# Designing a nanobody against ImmR

The target is the HTH-type transcriptional regulator ImmR from Bacillota: MDNMKHNFTVKYPERIKELRQDNDLTQKEVAKILKVAQTTYSQYELYKRPMPIECLMILCKFYDVSADYILGFTNSKIH

The starting nanobody, numbered sequentially along its chain, is: QVQLVEYGGGSVQAGGYLRLSCVASGSISSIIYTGWYRQAPGKERELVASIFDYRRLKYADSVKGRFTISRDNAKNTVYLQMNSLKPEDTAVYYCAAFGIDGNFERYWGQGTQVTVSS

Predicted complex (target, then binder):
Amino acid sequence: MDNMKHNFTVKYPERIKELRQDNDLTQKEVAKILKVAQTTYSQYELYKRPMPIECLMILCKFYDVSADYILGFTNSKIH
Amino acid sequence: QVQLVEYGGGSVQAGGYLRLSCVASGSISSIIYTGWYRQAPGKERELVASIFDYRRLKYADSVKGRFTISRDNAKNTVYLQMNSLKPEDTAVYYCAAFGIDGNFERYWGQGTQVTVSS
């Protein structure tokens, strides 16, 4: 599925991958947090599927980081 | 809602040991992550040890080999066994949990002081 509708650099796939790796979690484990299939989560990290905003909210709460960090508006994890 | 209460803090001499307990109550069936964090005065809170999905353990490098995290599912309790304590382990220790039912929330206990004197 082609999910690119805008021409800009999208940072969240890289940021959620980094957060997962920094927390020593597998894609299956993060998928379990989000209540999605592991393959669906893998597609979020590869930007093959747009991540729903609810998943962004859950990851912000789980990793204790701001939405601005995950979206790439800041390089600071501190709220 | 989930409530976390820490027990077992106190003062010990270097080389001693303590066992911390974190008792969870409330809507606890959805908890997928539990962990111990600590915060020394003037420092940021840091992860000490955690359990993901009741089985995957993680430890900070500074405590590996000295601290052990474990859980008793029947008592809804997570333990931190702290051996070979050092003055640099002095901090307030916090229990944390993350639930995935309802609003997807992170919960914190009130903290328990651990003081290790030389």
């Amino acid at each position: 599925m082609d999910n690119m509708k805008h021409n800009f650099t999208v940072k969240y796939p890289e940021r959620i991958k980094e957060l997962r790796q920094d927390n020593d979690l597998t894609q299956k484990e993060v998928a379990k947090i989000l209540k999605v299939a592991q393959t669906t989560y893998s597609q979020y990290e590869l930007y093959k599927r747009p991540m729903p905003i609810e998943c962004l909210m859950i990851l912000c709460k789980f990793y204790d980081v701001s939405a601005d960090y995950i979206l790439g508006f800041t390089n600071s994890k501190i709220h | 809602q989930v409530q976390l209460v820490e027990y077992g803090g106190g003062s010990v001499q270097a080389g001693g040991y303590l066992r911390l307990s974190c008792v969870a109550s409330g809507s606890i069936s959805s908890i997928i992550y539990t962990g111990w964090y600590r915060q020394a005065p003037g420092k940021e809170r840091e992860l000490v040890a955690s359990i993901f999905d009741y089985r995957r353990l993680k430890y900070a490098d500074s405590v590996k080999g000295r601290f052990t995290i474990s859980r008793d599912n029947a008592k809804n309790t997570v333990y931190l066994q702290m051996n070979s304590l050092k003055p640099e382990d002095t901090a307030v220790y916090y229990c944390a949990a993350f639930g995935i039912d309802g609003n997807f929330e992170r919960y914190w206990g009130q903290g328990t002081q651990v003081t290790v004197s030389s």

Every structure and outcome here reflects a computer model's picture of the interface rather than an experiment.

## Mutant 1

Binder Phe52 in CDR2 rests on target Leu25, Glu29 and Ile33. In CDR3, Ile100 touches target Ile33 and Lys35, and Phe104 touches Lys35 and Ile58. What follows from changing Phe52 to Arg, Ile100 to Arg and Phe104 to Trp?

The set is predicted to be neutral, so the starting design remains the baseline. The binder shifts: Arg52 pairs with target Asp24 and Glu29, Trp104 meets Lys32, and Arg100 finds no lasting partner. New salt bridges may offset lost hydrophobic contact.

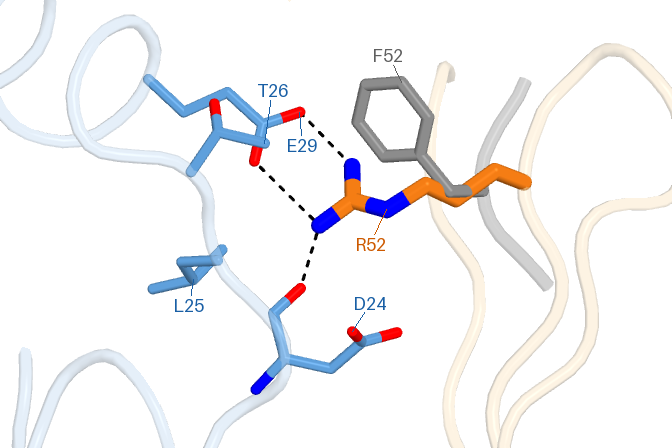
Phe52 to Arg near target Asp24, Leu25 and Glu29, with the old binder laid onto the new pose (old side chain gray, new orange, target blue). In every panel, a dashed line is a polar contact in that particular model; some don't hold up in repeat predictions, and the text doesn't count them.

## Mutant 2

Binder Asp53 forms a salt bridge with Lys32 on a target helix. How does Asp53 to Glu fare?

Predicted binding is about the same, and the baseline stays. Glutamate keeps the bridge, so either acid seems able to reach the flexible lysine.

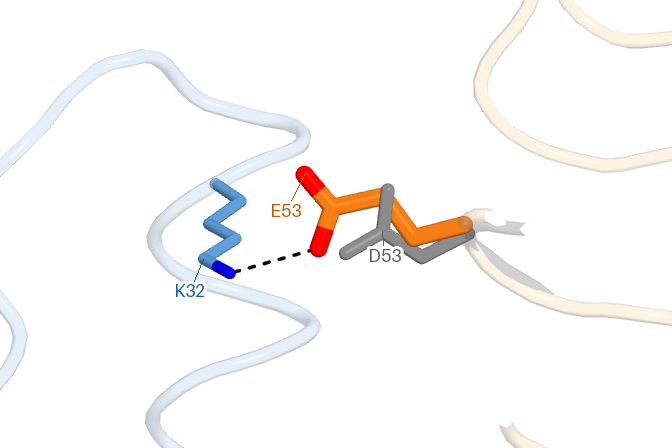
Asp53 to Glu beside target Lys32.

## Mutant 3

Binder Tyr54 and Leu57 have no consistent target partner, while Phe104 lies against target Lys35 and Ile58. What do Tyr54 to Gly, Leu57 to Pro and Phe104 to Trp do together?

The mutant is predicted to bind more tightly and becomes the baseline. Trp104 keeps those contacts and adds a hydrogen bond to the backbone of target Ile33, which a phenyl ring cannot donate. Gly54 and Pro57 stay off the target but might reshape CDR2, so the credit cannot be assigned.

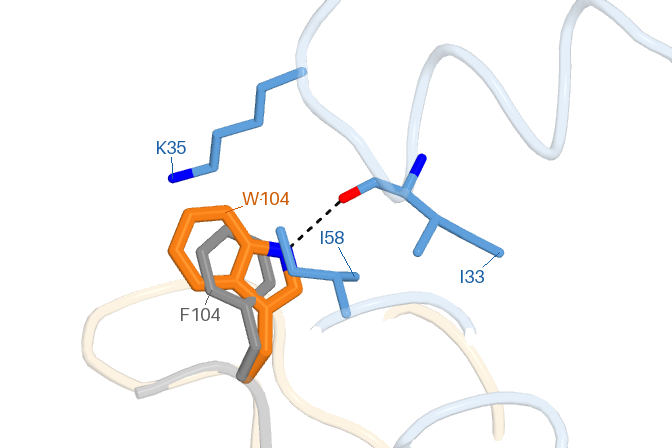
Phe104 to Trp among target Ile33, Lys35 and Ile58.

## Mutant 4

Binder Phe98 in CDR3 sits against Lys61 and Phe62 on a target helix. What is the effect of Phe98 to Tyr?

By the model, the mutant is far less likely to bind, and it is dropped. No reliable complex emerges. The added hydroxyl may be crowded or lack a partner in this largely hydrophobic spot.

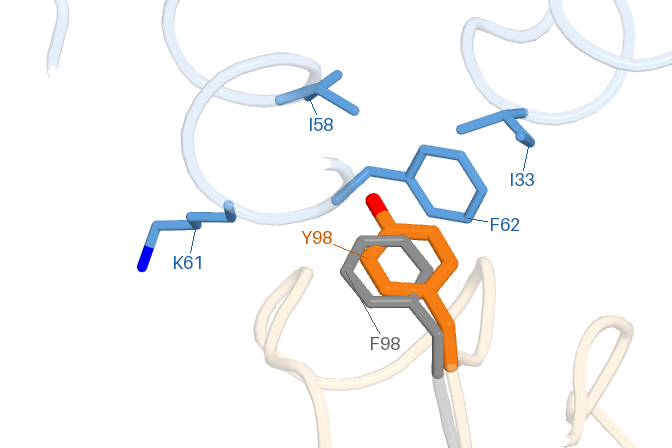
Phe98 to Tyr near target Ile33, Ile58, Lys61 and Phe62.

## Mutant 5

Binder Tyr33 in CDR1 and Phe98 both touch target Phe62, and Asp101 pairs with target Lys35. What happens with Tyr33 to Lys, Phe98 to Tyr and Asp101 to Gly?

The combination is predicted to be strongly deleterious and is discarded. The model cannot place the binder with certainty. Tyr98 alone has that effect, so little can be learned about the other changes.

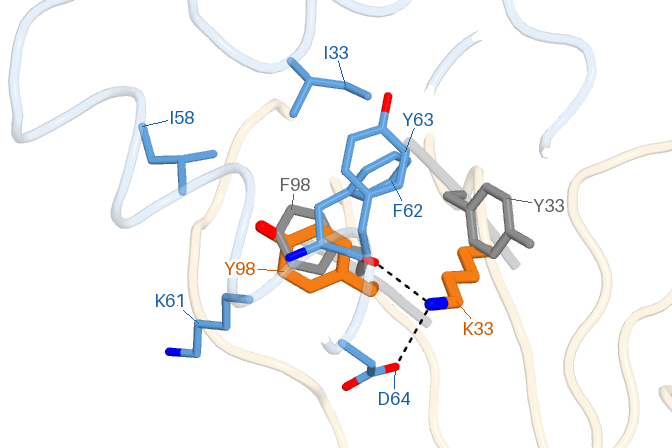
Phe98 to Tyr and Tyr33 to Lys around target Ile58, Lys61 and Phe62.

## Mutant 6

Binder Asn103 hydrogen-bonds through its backbone to target Lys61. Does Asn103 to Ile matter?

Weaker binding is predicted, so Asn103 stays. The backbone bond survives, leaving the loss unexplained by contacts. Perhaps asparagine supports a loop shape that branched isoleucine disfavors.

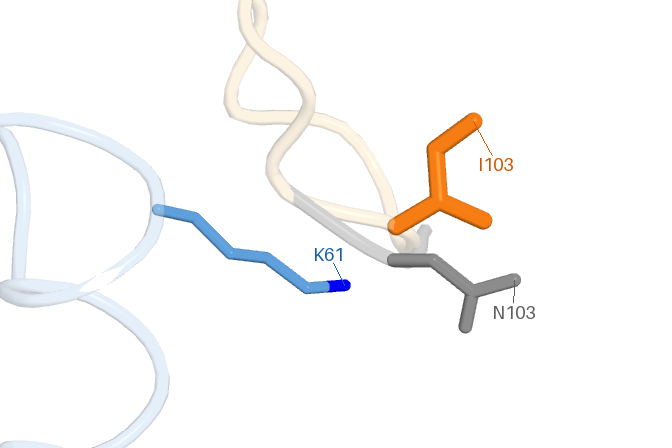
Asn103 to Ile beside target Lys61.

## Mutant 7

Binder Tyr33 and Phe98 meet target Phe62, while Phe52 covers target Leu25, Glu29 and Ile33. How does the interface respond to Tyr33 to Lys, Phe52 to Asn and Phe98 to Trp?

The mutant is predicted to bind much more weakly and is set aside. Its placement is uncertain. Losing two rings and enlarging another plausibly spoils the hydrophobic fit, though no single change can be blamed.

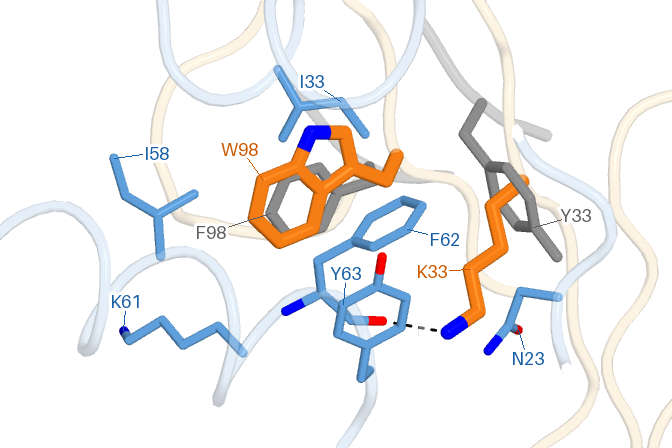
Phe98 to Trp and Tyr33 to Lys around target Ile33, Ile58 and Phe62.

## Mutant 8

Binder Tyr33 leans on target Phe62. What does Tyr33 to Trp do by itself?

This change is predicted to be beneficial and joins the baseline. Trp33 touches the same residue, and binder Lys58 gains contact with target Asp24. The broader ring probably covers Phe62 better.

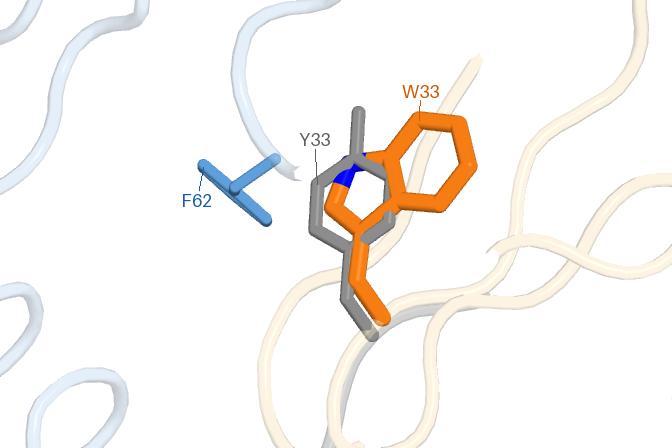
Tyr33 to Trp against target Phe62.

## Mutant 9

Binder Arg106 in CDR3 hydrogen-bonds to the backbone of target Phe62. How does Arg106 to Lys compare?

The model finds it about as likely to bind, so the baseline is unchanged. Lysine keeps the bond, suggesting that either donor serves. Binder Phe98 gains contact with target Ile33 and Ile58, without evident benefit.

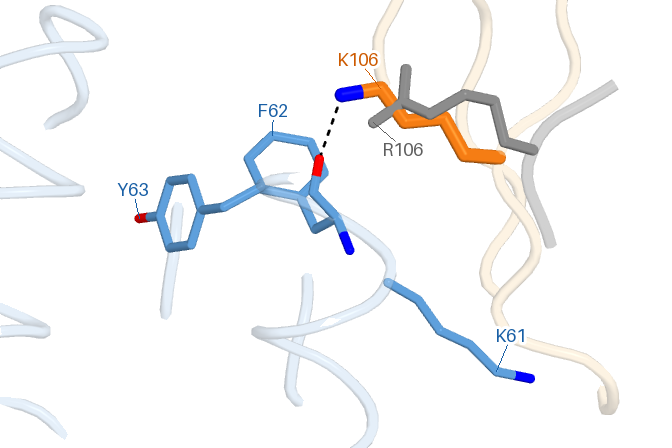
Arg106 to Lys near target Lys61, Phe62 and Tyr63.

## Mutant 10

Binder Asp53 pairs with target Lys32. Arg56 pairs with target Glu29 and bonds to the Asp24 backbone, and Arg106 bonds to the Phe62 backbone. What comes of Asp53 to Tyr, Arg56 to Trp and Arg106 to Pro?

Far weaker binding is predicted, and none is kept. The model settles on no dependable arrangement. Removing these charges together may cost too much, and proline may also distort CDR3.

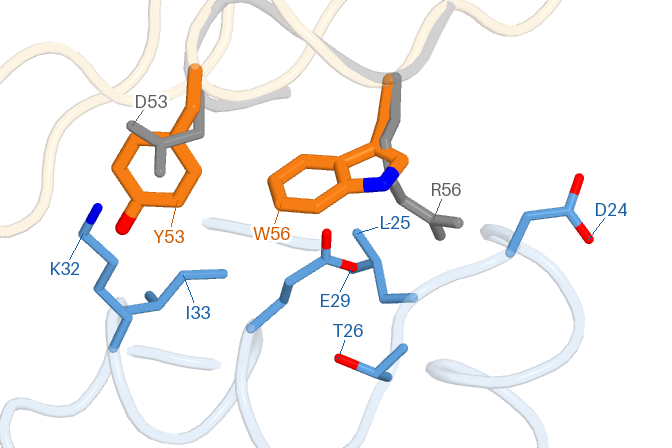
Arg56 to Trp and Asp53 to Tyr near target Asp24, Glu29 and Lys32, with the mutant laid onto the earlier design's pose.

## Mutant 11

Binder Asp53 bridges to target Lys32, while Asn103 and Glu105 both engage target Lys61. What is the result of Asp53 to Glu, Asn103 to Arg and Glu105 to Asp?

The set is predicted to be deleterious, and the baseline holds. Both acids keep their bridges, but Arg103 loses the backbone bond and only grazes Lys61. Binder Arg55 also takes over from Arg56 at target Asp24 and Glu29. Arg103 is a plausible but unproven cause, since it brings positive charge near a lysine.

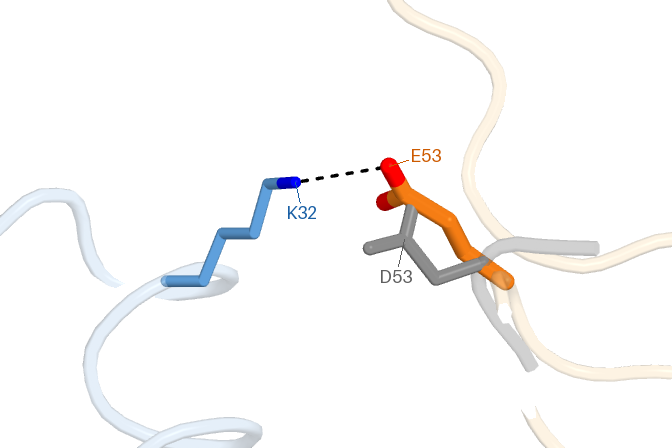
Asp53 to Glu beside target Lys32.

## Mutant 12

Binder Phe52 now spans target Leu25, Glu29, Ile33 and Phe62. Phe98 touches target Lys61 and Phe62, and Arg106 bonds to the Phe62 backbone. Where do Phe52 to Leu, Phe98 to Leu and Arg106 to Lys lead?

The mutant is much less likely to bind, by the model, and is rejected. No trustworthy complex forms. Lys106 alone is neutral, so suspicion falls on the leucines, which may not fill the space left by the rings.

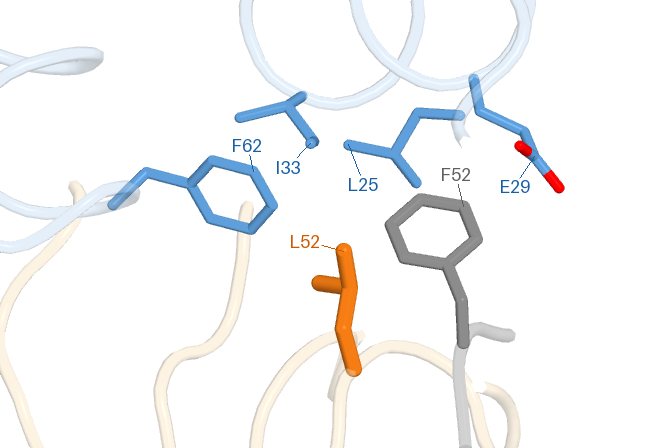
Phe52 to Leu among target Leu25, Glu29, Ile33 and Phe62.

## Mutant 13

Binder Arg56 engages target Asp24 and Glu29, Gly99 has no regular partner, and Arg106 bonds to the target's Phe62 backbone. What about Arg56 to Val, Gly99 to Ser and Arg106 to Lys?

Tighter binding is predicted, and all three enter the baseline. Val56 only brushes Glu29, but binder Lys58 picks up the Glu29 salt bridge and the Asp24 backbone bond. Lys106 adds a bridge to Asp64 in a target loop, while Ser99 stays off the target. Since Lys106 alone is neutral, the gain presumably needs at least one of the other changes.

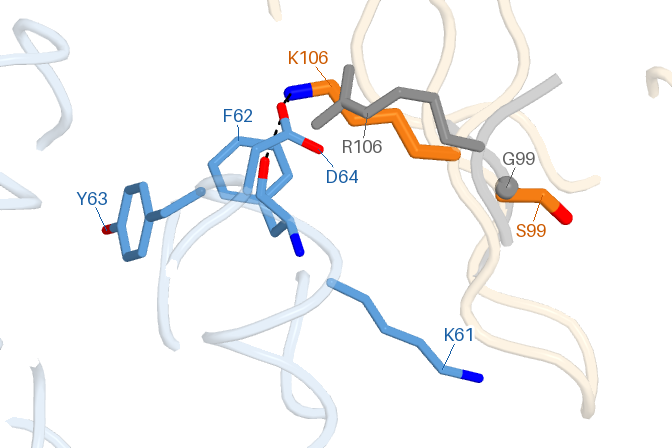
Arg106 to Lys and Gly99 to Ser near target Lys61, Phe62 and Asp64.

## Mutant 14

Binder Lys58 in CDR2 now holds target Asp24 and Glu29. What does Lys58 to Arg do?

The mutant is predicted to bind more tightly, making it the new baseline. Arg58 keeps the same partners, and binder Lys106 settles against target Phe62. Arginine's broad charged group may span the Asp24 backbone and the Glu29 side chain more easily.

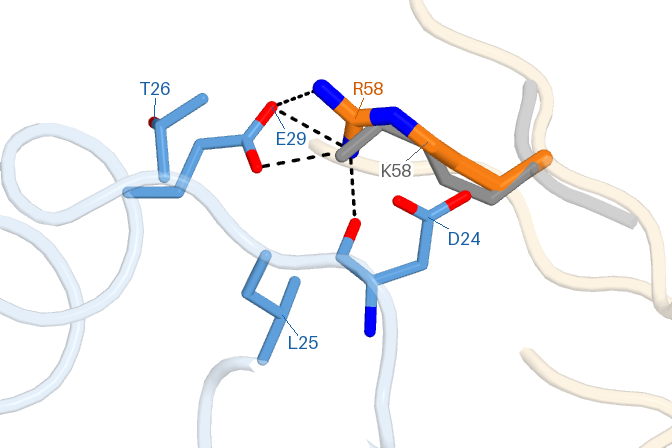
Lys58 to Arg near target Asp24, Leu25, Thr26 and Glu29.

## Mutant 15

Binder Thr34 has no stable target contact, Asp53 now scarcely reaches target Lys32, and Tyr59 skims target Asp24. How do Thr34 to Glu, Asp53 to Glu and Tyr59 to His fare?

Together they are predicted to be beneficial and are carried forward. Glu53 restores the Lys32 bridge, and binder Ile32 gains contact with target Ile33. Glu34 and His59 make no lasting target contact. The longer acid may help now that the shorter one falls short, but its effect is not isolated here.

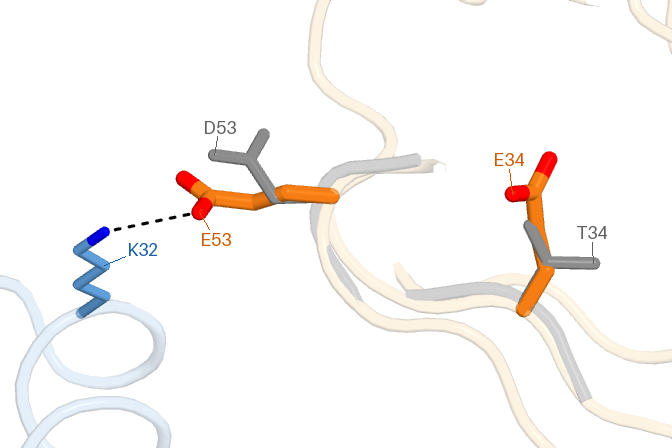
Asp53 to Glu and Thr34 to Glu, shown with target Lys32.

## Mutant 16

Binder Ile28 and Ser29 in CDR1 have no settled target partners. Trp104 touches target Lys35 and Ile58 and hydrogen-bonds to Ile33 and Lys61. What follows from Ile28 to Thr, Ser29 to Asp and Trp104 to Phe?

Predicted binding is essentially unchanged, so the baseline stands. Phe104 loses the hydrogen bonds but still lies against Lys35 and Ile58, while Thr28 and Asp29 stay clear. The ring may matter more than those bonds, unless the CDR1 changes compensate.

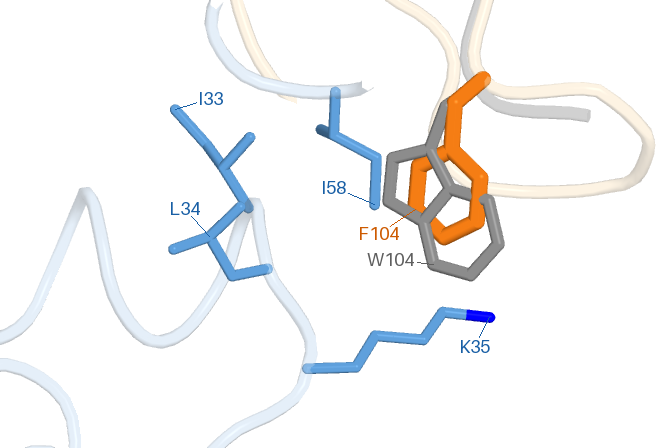
Trp104 to Phe among target Ile33, Lys35 and Ile58.

## Mutant 17

Binder Glu105 forms a salt bridge with target Lys61. What is the effect of Glu105 to Asp?

The change is predicted to be neutral and is not adopted. The bridge persists, suggesting that charge counts for more than length here.

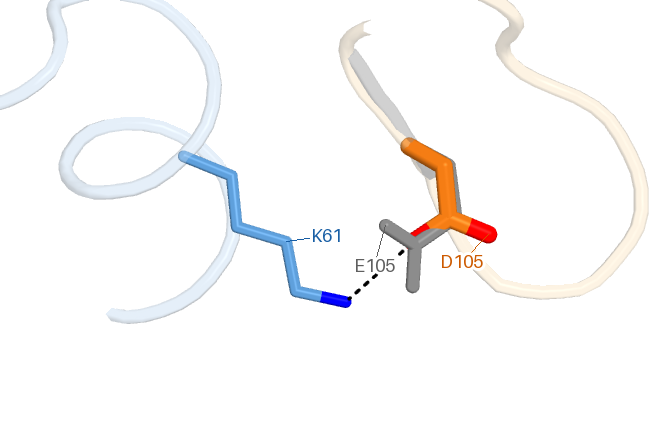
Glu105 to Asp beside target Lys61.

## Mutant 18

Binder Lys106 lies against target Phe62, bonds to its backbone and pairs with target Asp64. How does Lys106 to His compare?

The mutant is predicted to bind more weakly, so Lys106 stays. Histidine still touches Phe62 but bonds to the Lys61 backbone instead and loses the Asp64 bridge. Binder Phe98 also slips off target Ile33 and Ile58. Histidine is probably too short and too rarely charged for this site.

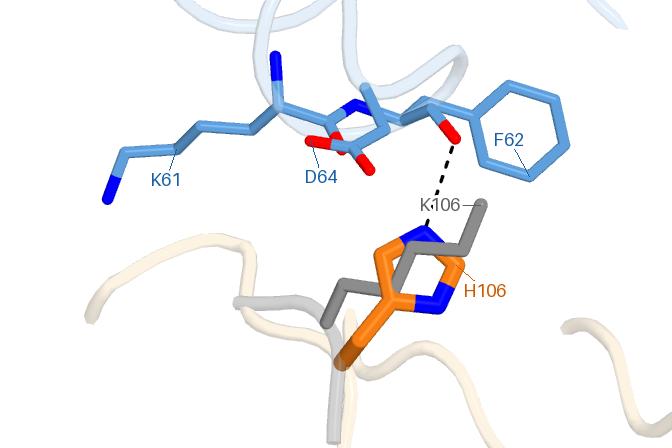
Lys106 to His near target Lys61, Phe62 and Asp64.

## What ImmR wants from a binder

The best design is mutant 15, which has a confidently modelled interface and is predicted to bind far more tightly than the start: QVQLVEYGGGSVQAGGYLRLSCVASGSISSIIWEGWYRQAPGKERELVASIFEGRVPRHADSVKGRFTISRDNAKNTVYLQMNSLKPEDTAVYYCAAFSIDGNWEKYWGQGTQVTVSS

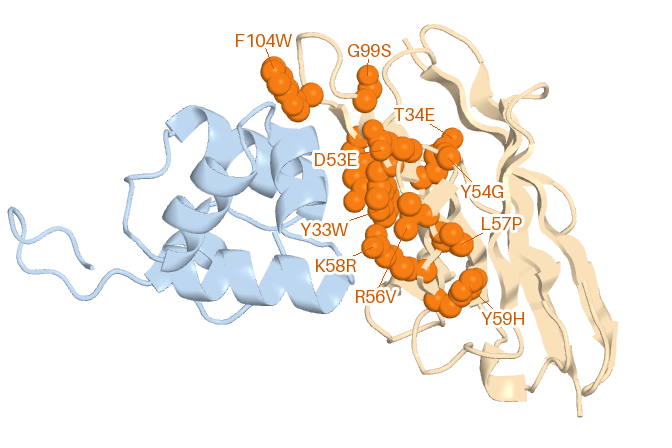
The final complex, with the target pale blue, the binder pale orange and side chains that differ from the start as orange spheres.

The predictions favor an aromatic center over target Ile33, Ile58 and Phe62, supplied by binder Trp33, Phe52, Phe98 and a ring at 104, with Ile32 and Ile100 alongside. Around it they favor complementary charges: binder Arg58 for target Asp24 and Glu29, Glu53 for Lys32, either acid at 105 for Lys61, and Lys106 for Asp64 and the Phe62 backbone.

They disfavor replacing binder Phe98, where even an added hydroxyl is very costly. Isoleucine and possibly arginine in place of Asn103, histidine at 106, and removing several rings or charges at once also tend to weaken predicted binding.